# Tuning an antibody Fv against ferrous iron transport protein A

The site on ferrous iron transport protein A from Erysipelotrichaceae mixes hydrophobic side chains with arginine and lysine across a helix and neighbouring strands. A binder must cover the nonpolar surface without leaving those positive charges buried and unpaired.

Target sequence: MTTLSTIEIGQTVEVKKLDLDEATALRLQSLGMIIGTKITVLARKGKGTMIIDLRKTRFALGPSITEHIEVEHV

Starting Fv: VH: EVQLLESGGRLVQPGGSLTLSCAASGFTFDDYHMSWLRQAPGKGLEWVSGILWASDFAYYAASVKGRFTISRDNSKNTLYLQMNSLTADDTAVYYCAKDDEDGDIIGYVEYWGQGTLVTVSS VL: DIQMTQSPSTLSASVGDRVNITCRASQSIAYFLAWYQQKPGKAPKFLMYKASNLATGVPSRFSGSGSGTEFTLTISSLQPDDFATYYCQHYFNFPITFGQGTKVEIK

Backbone model:
Amino acid sequence: MTTLSTIEIGQTVEVKKLDLDEATALRLQSLGMIIGTKITVLARKGKGTMIIDLRKTRFALGPSITEHIEVEHV
Amino acid sequence: EVQLLESGGRLVQPGGSLTLSCAASGFTFDDYHMSWLRQAPGKGLEWVSGILWASDFAYYAASVKGRFTISRDNSKNTLYLQMNSLTADDTAVYYCAKDDEDGDIIGYVEYWGQGTLVTVSS
Amino acid sequence: DIQMTQSPSTLSASVGDRVNITCRASQSIAYFLAWYQQKPGKAPKFLMYKASNLATGVPSRFSGSGSGTEFTLTISSLQPDDFATYYCQHYFNFPITFGQGTKVEIK
């Protein structure tokens, strides 16, 4: 199982599962993150704090979220 | 102690330009998203613009998009707002803001500066 | 965009009163709601996040409730320091927006 928190800068992955509480999952879905969405990691610091590109939208995610997004390399 | 000190607000004619600055201290500036918000006299709060901890990623309210540019200089712990094509609707107190500690998605404002007044009038 | 509507716009109350301020979102924002207090001539002060979690240093007479589309800020026993304007703000998605404010005045 690969989580978003482990993905290196410049890599693009596909979302497979949002293993998060319902409220957080709904929030991510409202920002365009659903199963099959492609995410590119643009910046990172520490152990999973990231800035991502998702459907031309860019936003930050902390490790409490990135550790629970299952992804697959594309 | 977190401190945010805005400067640069003044009277400007319509169509004019102005740069606001915010000096930040008391926290590791590079770790946090920063924002500008405003409040027109006697009116409510409006979010204007935000910039992520990596300075290449910025957001704008529809009302200012294309006219305002947010930027940050992490070496100087300073947040900037370049305002162009100003109109009377831009008259407000502008607040520098430090977003919440978590760095997740979109946040709330944890700390506010004291504000700087921009007046756009003939 | 998600629109935030507060009620009432103005509320007259006496010291010691229980005060309720309502904030309604135009669509579900789950619990991603913050509250702020603002006194005349001053910057807003952060009060509350996640609808009910008090910011550091906020007195326990302040409490919040709600999820989805309807939220309430409660002051259990109004104090002189609490006469101010209160704003709600969602942070569910872009763009963030504020309610229009509720002014709490001396009766």
């Amino acid at each position: 199982m690969t989580t978003l928190s482990t993905i290196e800068i410049g890599q693009t992955v596909e979302v497979k599962k949002l293993d998060l509480d319902e409220a957080t999952a709904l929030r991510l879905q409202s920002l365009g993150m659903i199963i099959g969405t492609k995410i590119t990691v643009l910046a990172r610091k520490g152990k999973g704090t990231m800035i991502i590109d998702l459907r031309k939208t860019r936003f930050a995610l902390g490790p409490s979220i990135t550790e629970h997004i299952e992804v697959e390399h594309v | 102690e977190v401190q945010l000190l805005e400067s640069g607000g003044r009277l400007v004619q319509p169509g004019g330009s102005l740069t606001l600055s915010c000096a930040a201290s008391g926290f590791t500036f590079d770790d946090y998203h920063m924002s500008w918000l405003r409040q027109a006299p006697g009116k409510g709060l409006e979010w204007v613009s935000g910039i992520l901890w990596a300075s290449d990623f910025a957001y704008y309210a529809a009302s200012v998009k294309g006219r305002f540019t947010i930027s940050r200089d992490n070496s100087k712990n300073t947040l900037y707002l370049q305002m162009n094509s100003l109109t009377a609707d831009d008259t407000a107190v502008y607040y520098c803001a430090k977003d919440d500690e978590d760095g997740d998605i979109i946040g709330y404002v944890e700390y506010w500066g004291q504000g700087t007044l921009v007046t756009v009038s003939s | 965009d998600i629109q935030m509507t507060q009620s009432p716009s103005t509320l007259s109350a006496s010291v010691g009163d229980r005060v309720n301020i309502t904030c309604r979102a135009s669509q579900s924002i789950a619990y991603f709601l913050a509250w702020y207090q603002q006194k005349p001539g001053k910057a807003p002060k952060f009060l509350m996040y996640k609808a009910s979690n008090l910011a550091t240093g906020v007195p326990s007479r302040f409490s919040g409730s709600g999820s989805g589309t309807e939220f309430t800020l409660t002051i259990s026993s109004l104090q002189p320091d609490d006469f101010a304007t209160y704003y709600c703000q969602h942070y569910f998605n872009f763009p963030i927006t504020f309610g229009q404010g509720t002014k709490v005045e001396i009766k």

All structures and outcomes here are model predictions, untested by experiment. Binder residues are marked HC (heavy chain) or LC (light chain), and unmarked residues belong to the target. Numbering is sequential along each chain. Each trial mutates the parent sequence, meaning the best design so far, and mutations carry forward only where stated.

## 1. HC Y59->W, HC I106->Y and LC N93->W

This triple variant is predicted to be a far worse binder than the parent sequence. In the parent, HC Y59 hydrogen-bonds to the backbone of target R58 and F59, while HC I106 and LC N93 rest against L31. The variant cannot be placed reliably on the target. Larger rings may crowd the interface, but no single mutation can be blamed.

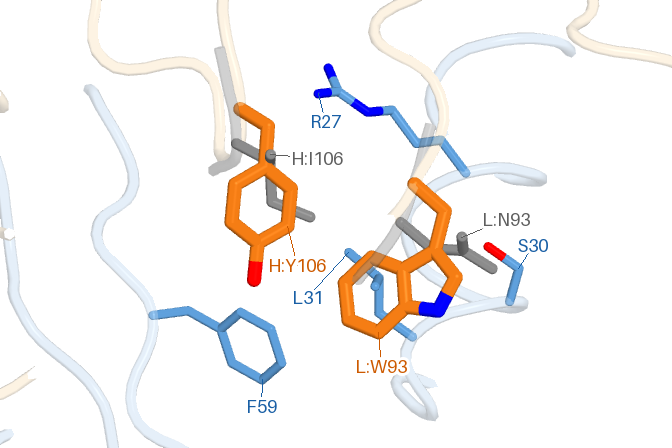
HC I106->Y and LC N93->W near target R27, S30, L31 and F59, with old side chains gray, new ones orange and target residues blue. Only one of the repeated predictions is pictured each time, with dashes for its possible hydrogen bonds; the discussion ignores those that don't recur across predictions.

## 2. HC G107->S

Set against the parent sequence, HC G107->S gives essentially indistinguishable predicted binding. Both residues only graze target R27 from CDR-H3. Elsewhere, HC I105 gains packing against A60, and HC Y59 loses its hydrogen bond to F59.

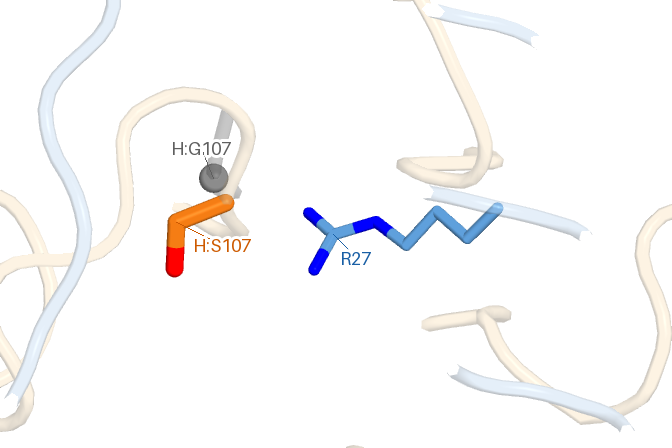
HC G107->S beside target R27.

## 3. HC L52->N, HC I106->V and LC F32->H

Modelled binding by this variant trails far behind that of the parent sequence. HC L52 originally covers target I51 and F59, HC I106 meets L31, and LC F32 lies along the helix at A23, T24 and R27. No dependable binding mode emerges, possibly because polar groups replace nonpolar ones against both strands and helix.

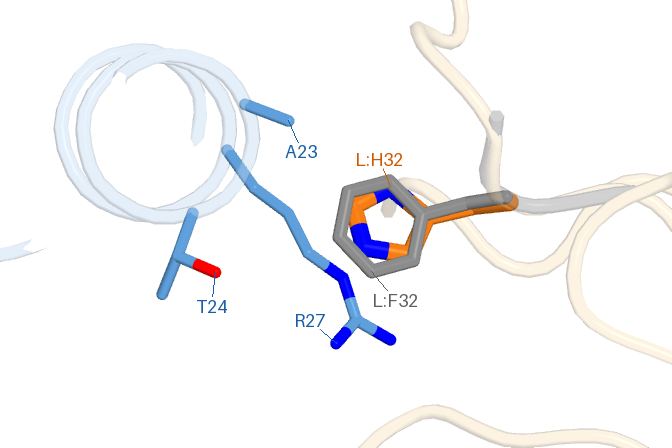
LC F32->H, overlaid on the parent's pose, with target A23, T24 and R27.

## 4. HC G103->D, HC I106->V and LC F32->W

In the model, this variant looks like a better binder than the parent sequence, and all three mutations carry forward. LC W32 keeps the helix contacts of phenylalanine and adds a hydrogen bond to the backbone of target A23, something its indole NH allows. HC V106 retains the backbone hydrogen bond to R27 but leaves L31. HC D103 only skims G62 through I65, and HC D104 loses its hydrogen bond to G62. The indole plausibly contributes, although its effect is not isolated.

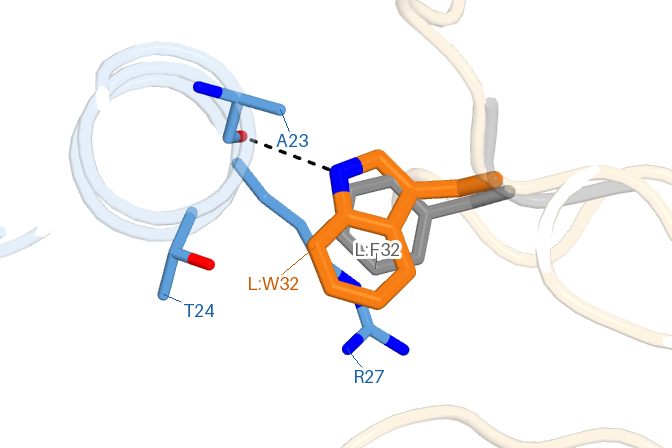
LC F32->W against target A23, T24 and R27.

## 5. HC L52->I

Compared with the parent sequence, HC L52->I shows inferior predicted binding. Leucine at this CDR-H2 position spans target I51 and F59, whereas isoleucine keeps only I51, and neighbouring HC W53 loses A43. Because both isomers are hydrophobic, the likely issue is shape: branching nearer the backbone seems to fit these strands less well.

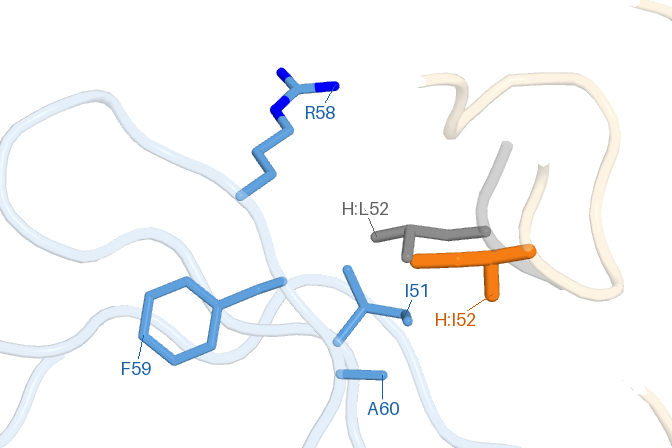
HC L52->I near target I51, R58, F59 and A60.

## 6. HC I105->P and LC Y31->G

Computed binding by this double variant surpasses that of the parent sequence, and both mutations are kept. Like isoleucine, HC P105 occupies the hydrophobic patch of target L31, F59 and L61, and HC V106 regains L31. LC G31 gives up the tyrosine's hydrogen bond to D21 and its contact with A23. LC A30 also leaves A23, while LC W32 loses its A23 hydrogen bond and T24 contact.

The contacts alone do not explain the gain. Proline may stiffen CDR-H3 in a useful shape, but either mutation could be responsible.

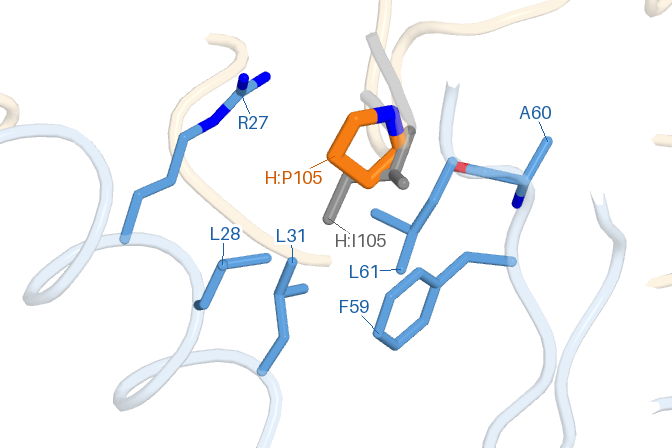
HC I105->P among target R27, L28, L31, F59, A60 and L61.

## 7. HC W53->F and LC W32->F

This variant is expected to be a worse binder than the parent sequence. HC W53 stretches across target A43, R44, K45, T49 and I51, while phenylalanine reaches only K45 and I51. LC F32 preserves the contacts with A23 and R27, so reduced coverage of the strands is the likelier cause.

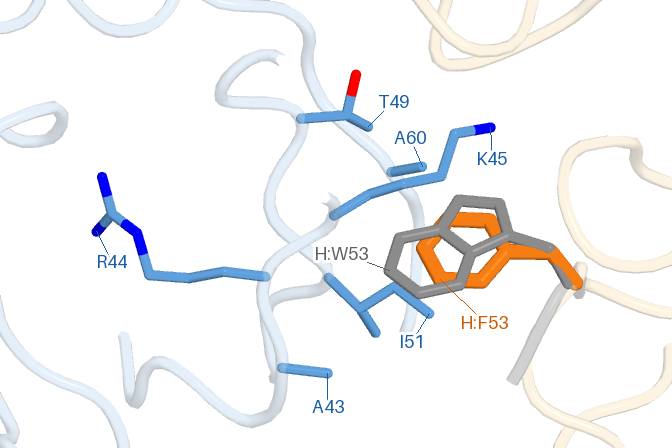
HC W53->F beside target A43, R44, K45, T49 and I51.

## 8. HC W53->L and HC D102->E

Set against the parent sequence, this variant has inferior modelled binding. HC L53 likewise reaches only target K45 and I51. The longer HC E102 trades a salt bridge with K45 for a hydrogen bond and packing with T49, and HC D31 loses its backbone hydrogen bond to K45. Both the smaller footprint and the poorer pairing of the lysine may matter.

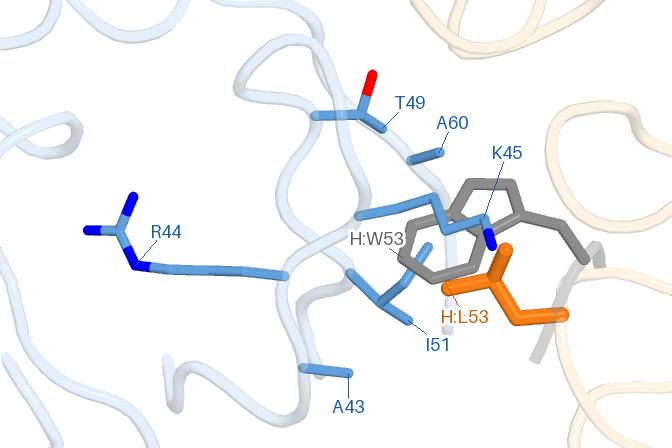
HC W53->L beside target A43, R44, K45, T49 and I51.

## 9. HC W53->G, HC V106->P and LC W32->F

Predicted binding by this variant falls far below that of the parent sequence, with no reliable bound arrangement. Glycine removes the ring that HC W53 lays across the strands. Proline may also distort the backbone through which HC V106 bonds to target R27, though the effects cannot be separated.

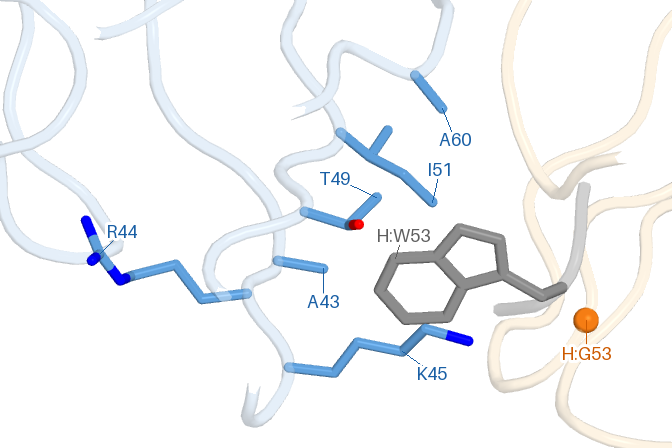
HC W53->G, overlaid on the parent's pose, with target A43, R44, K45, T49 and I51.

## 10. HC D56->S, HC F57->W and LC Y91->L

In the model, this variant looks like a much worse binder than the parent sequence. HC S56 loses a marginal contact with target R58, HC W57 still meets L42, I51 and R58, and LC L91 keeps the backbone hydrogen bond to R27. LC F92 even gains L26. These small shifts do not account for the drop, although removing a negative charge near R58 could contribute.

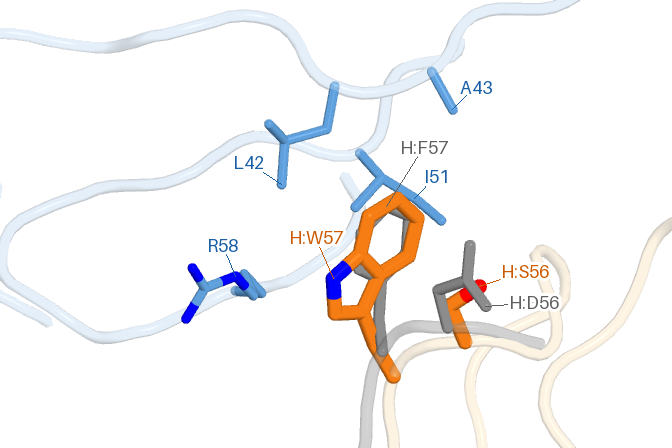
HC F57->W and HC D56->S near target L42, A43, I51 and R58.

## 11. LC W32->D

Compared with the parent sequence, LC W32->D shows far inferior computed binding. The tryptophan lies against target A23 and R27, and with aspartate the complex has no trustworthy geometry. Despite the nearby arginine, this CDR-L1 position appears to need a broad packing surface more than a charge.

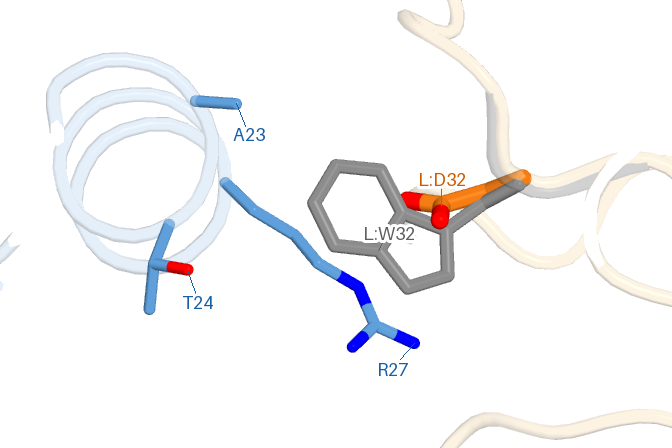
LC W32->D, overlaid on the parent's pose, with target A23, T24 and R27.

## 12. HC Y59->H

Predicted binding by HC Y59->H exceeds that of the parent sequence, and the mutation carries forward. Histidine keeps the hydrogen bond to the backbone of target R58 but drops the tyrosine's packing against that residue. A compact polar ring may suit this strand better, though no new contact explains the gain.

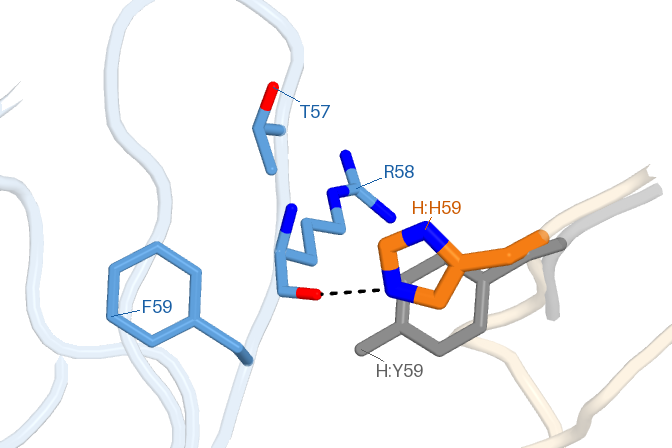
HC Y59->H alongside target T57, R58 and F59.

## 13. HC D103->V

HC D103->V is predicted to be a far worse binder than the parent sequence. Aspartate sits against target G62 in a loop, whereas valine contacts R27 and L61, and LC F92 picks up L26. The added packing apparently cannot compensate for losing a negative charge near a basic surface, or for a possible shift in CDR-H3.

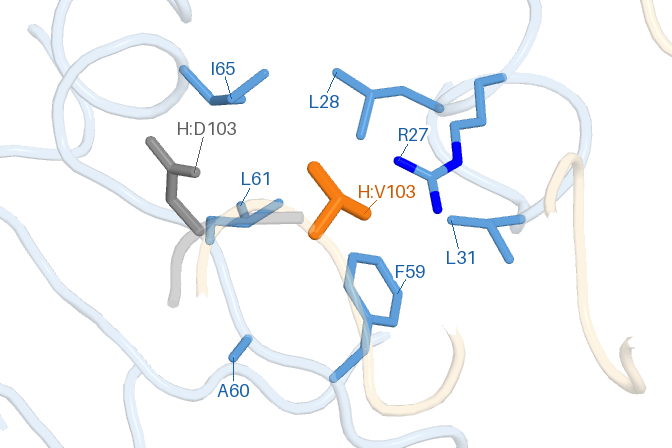
HC D103->V, with the parent overlaid on the variant's pose, near target R27, F59, A60, L61 and I65.

## 14. HC D104->S

Set against the parent sequence, HC D104->S has inferior expected binding. Aspartate forms a salt bridge with target R27, while neutral serine merely brushes R27 and A60. The lost charge pair is the simplest explanation.

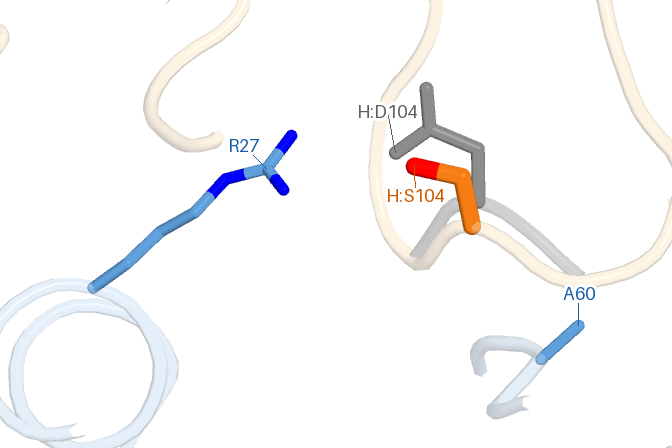
HC D104->S near target R27 and A60.

## 15. HC D31->P, HC L52->Y and HC P105->T

Modelled binding by this variant lags far behind that of the parent sequence. HC P31 loses the salt bridge and backbone hydrogen bond to target K45, and the HC D102 bridge also disappears. HC Y52 exchanges R58 for A60, while HC T105 keeps F59 and gains A60 but leaves R27, L31 and L61. New interactions, including HC D30 with K45 and HC D103 with S64, seem insufficient to offset these losses.

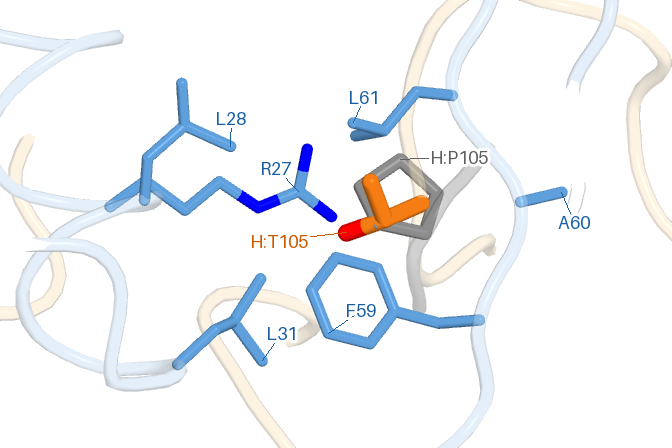
HC P105->T among target R27, L28, L31, F59, A60 and L61.

## 16. HC D104->R and LC F92->G

In the model, this variant looks like a far worse binder than the parent sequence, and its placement is uncertain. In the parent, HC D104 pairs with target R27, and LC F92 rests against R27 and S30. Charge repulsion and the missing ring probably both disturb the surroundings of that arginine.

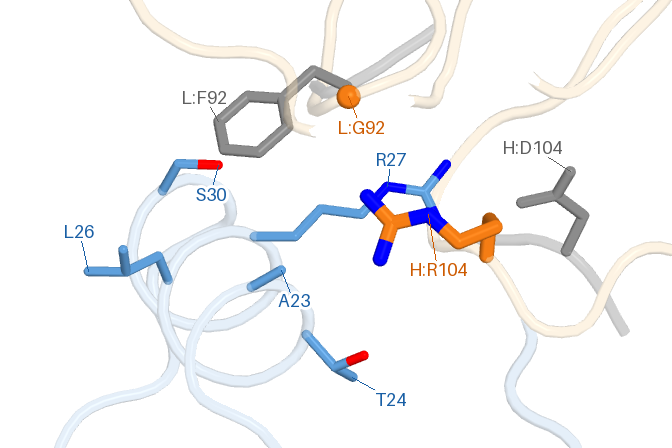
LC F92->G and HC D104->R, overlaid on the parent's pose, with target A23, T24, L26, R27 and S30.

## Final design and target preferences

The best design comes from trial 12 and is predicted to bind far better than the starting Fv, with a confidently modelled interface. It carries HC Y59->H, HC G103->D, HC I105->P, HC I106->V, LC Y31->G and LC F32->W.

Final Fv: VH: EVQLLESGGRLVQPGGSLTLSCAASGFTFDDYHMSWLRQAPGKGLEWVSGILWASDFAHYAASVKGRFTISRDNSKNTLYLQMNSLTADDTAVYYCAKDDEDDDPVGYVEYWGQGTLVTVSS VL: DIQMTQSPSTLSASVGDRVNITCRASQSIAGWLAWYQQKPGKAPKFLMYKASNLATGVPSRFSGSGSGTEFTLTISSLQPDDFATYYCQHYFNFPITFGQGTKVEIK

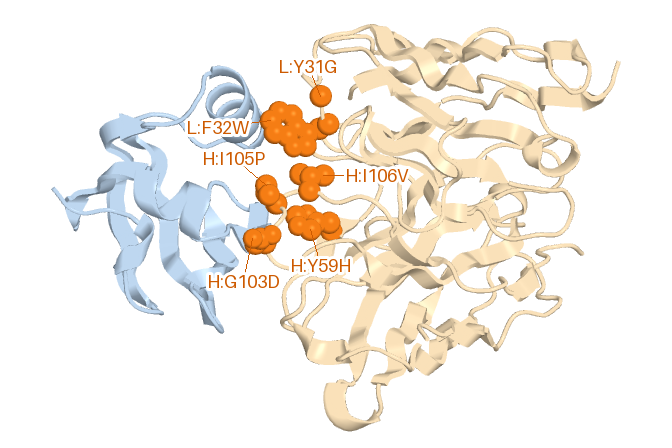
The final complex, with the target pale blue, the binder pale orange and side chains that differ from the start as orange spheres.

On the target's strands, the predictions favor closely fitted nonpolar side chains: HC L52, the broad ring of HC W53 and the retained HC F57. Beside them, compact HC H59 hydrogen-bonds to the target backbone. HC P105 and HC V106 cover the patch around L31, while aromatic LC W32 and LC F92 lie against the helix.

The predictions also favor acidic partners for the target's positive charges. HC D31 and HC D102 pair with K45, and HC D104 pairs with R27, which also bonds to the backbones of HC V106, LC Y91 and LC F92. The changes to avoid are shrinking HC W53, altering the branching of HC L52, replacing LC W32 with a small acid, and removing the charge of HC D103 or HC D104.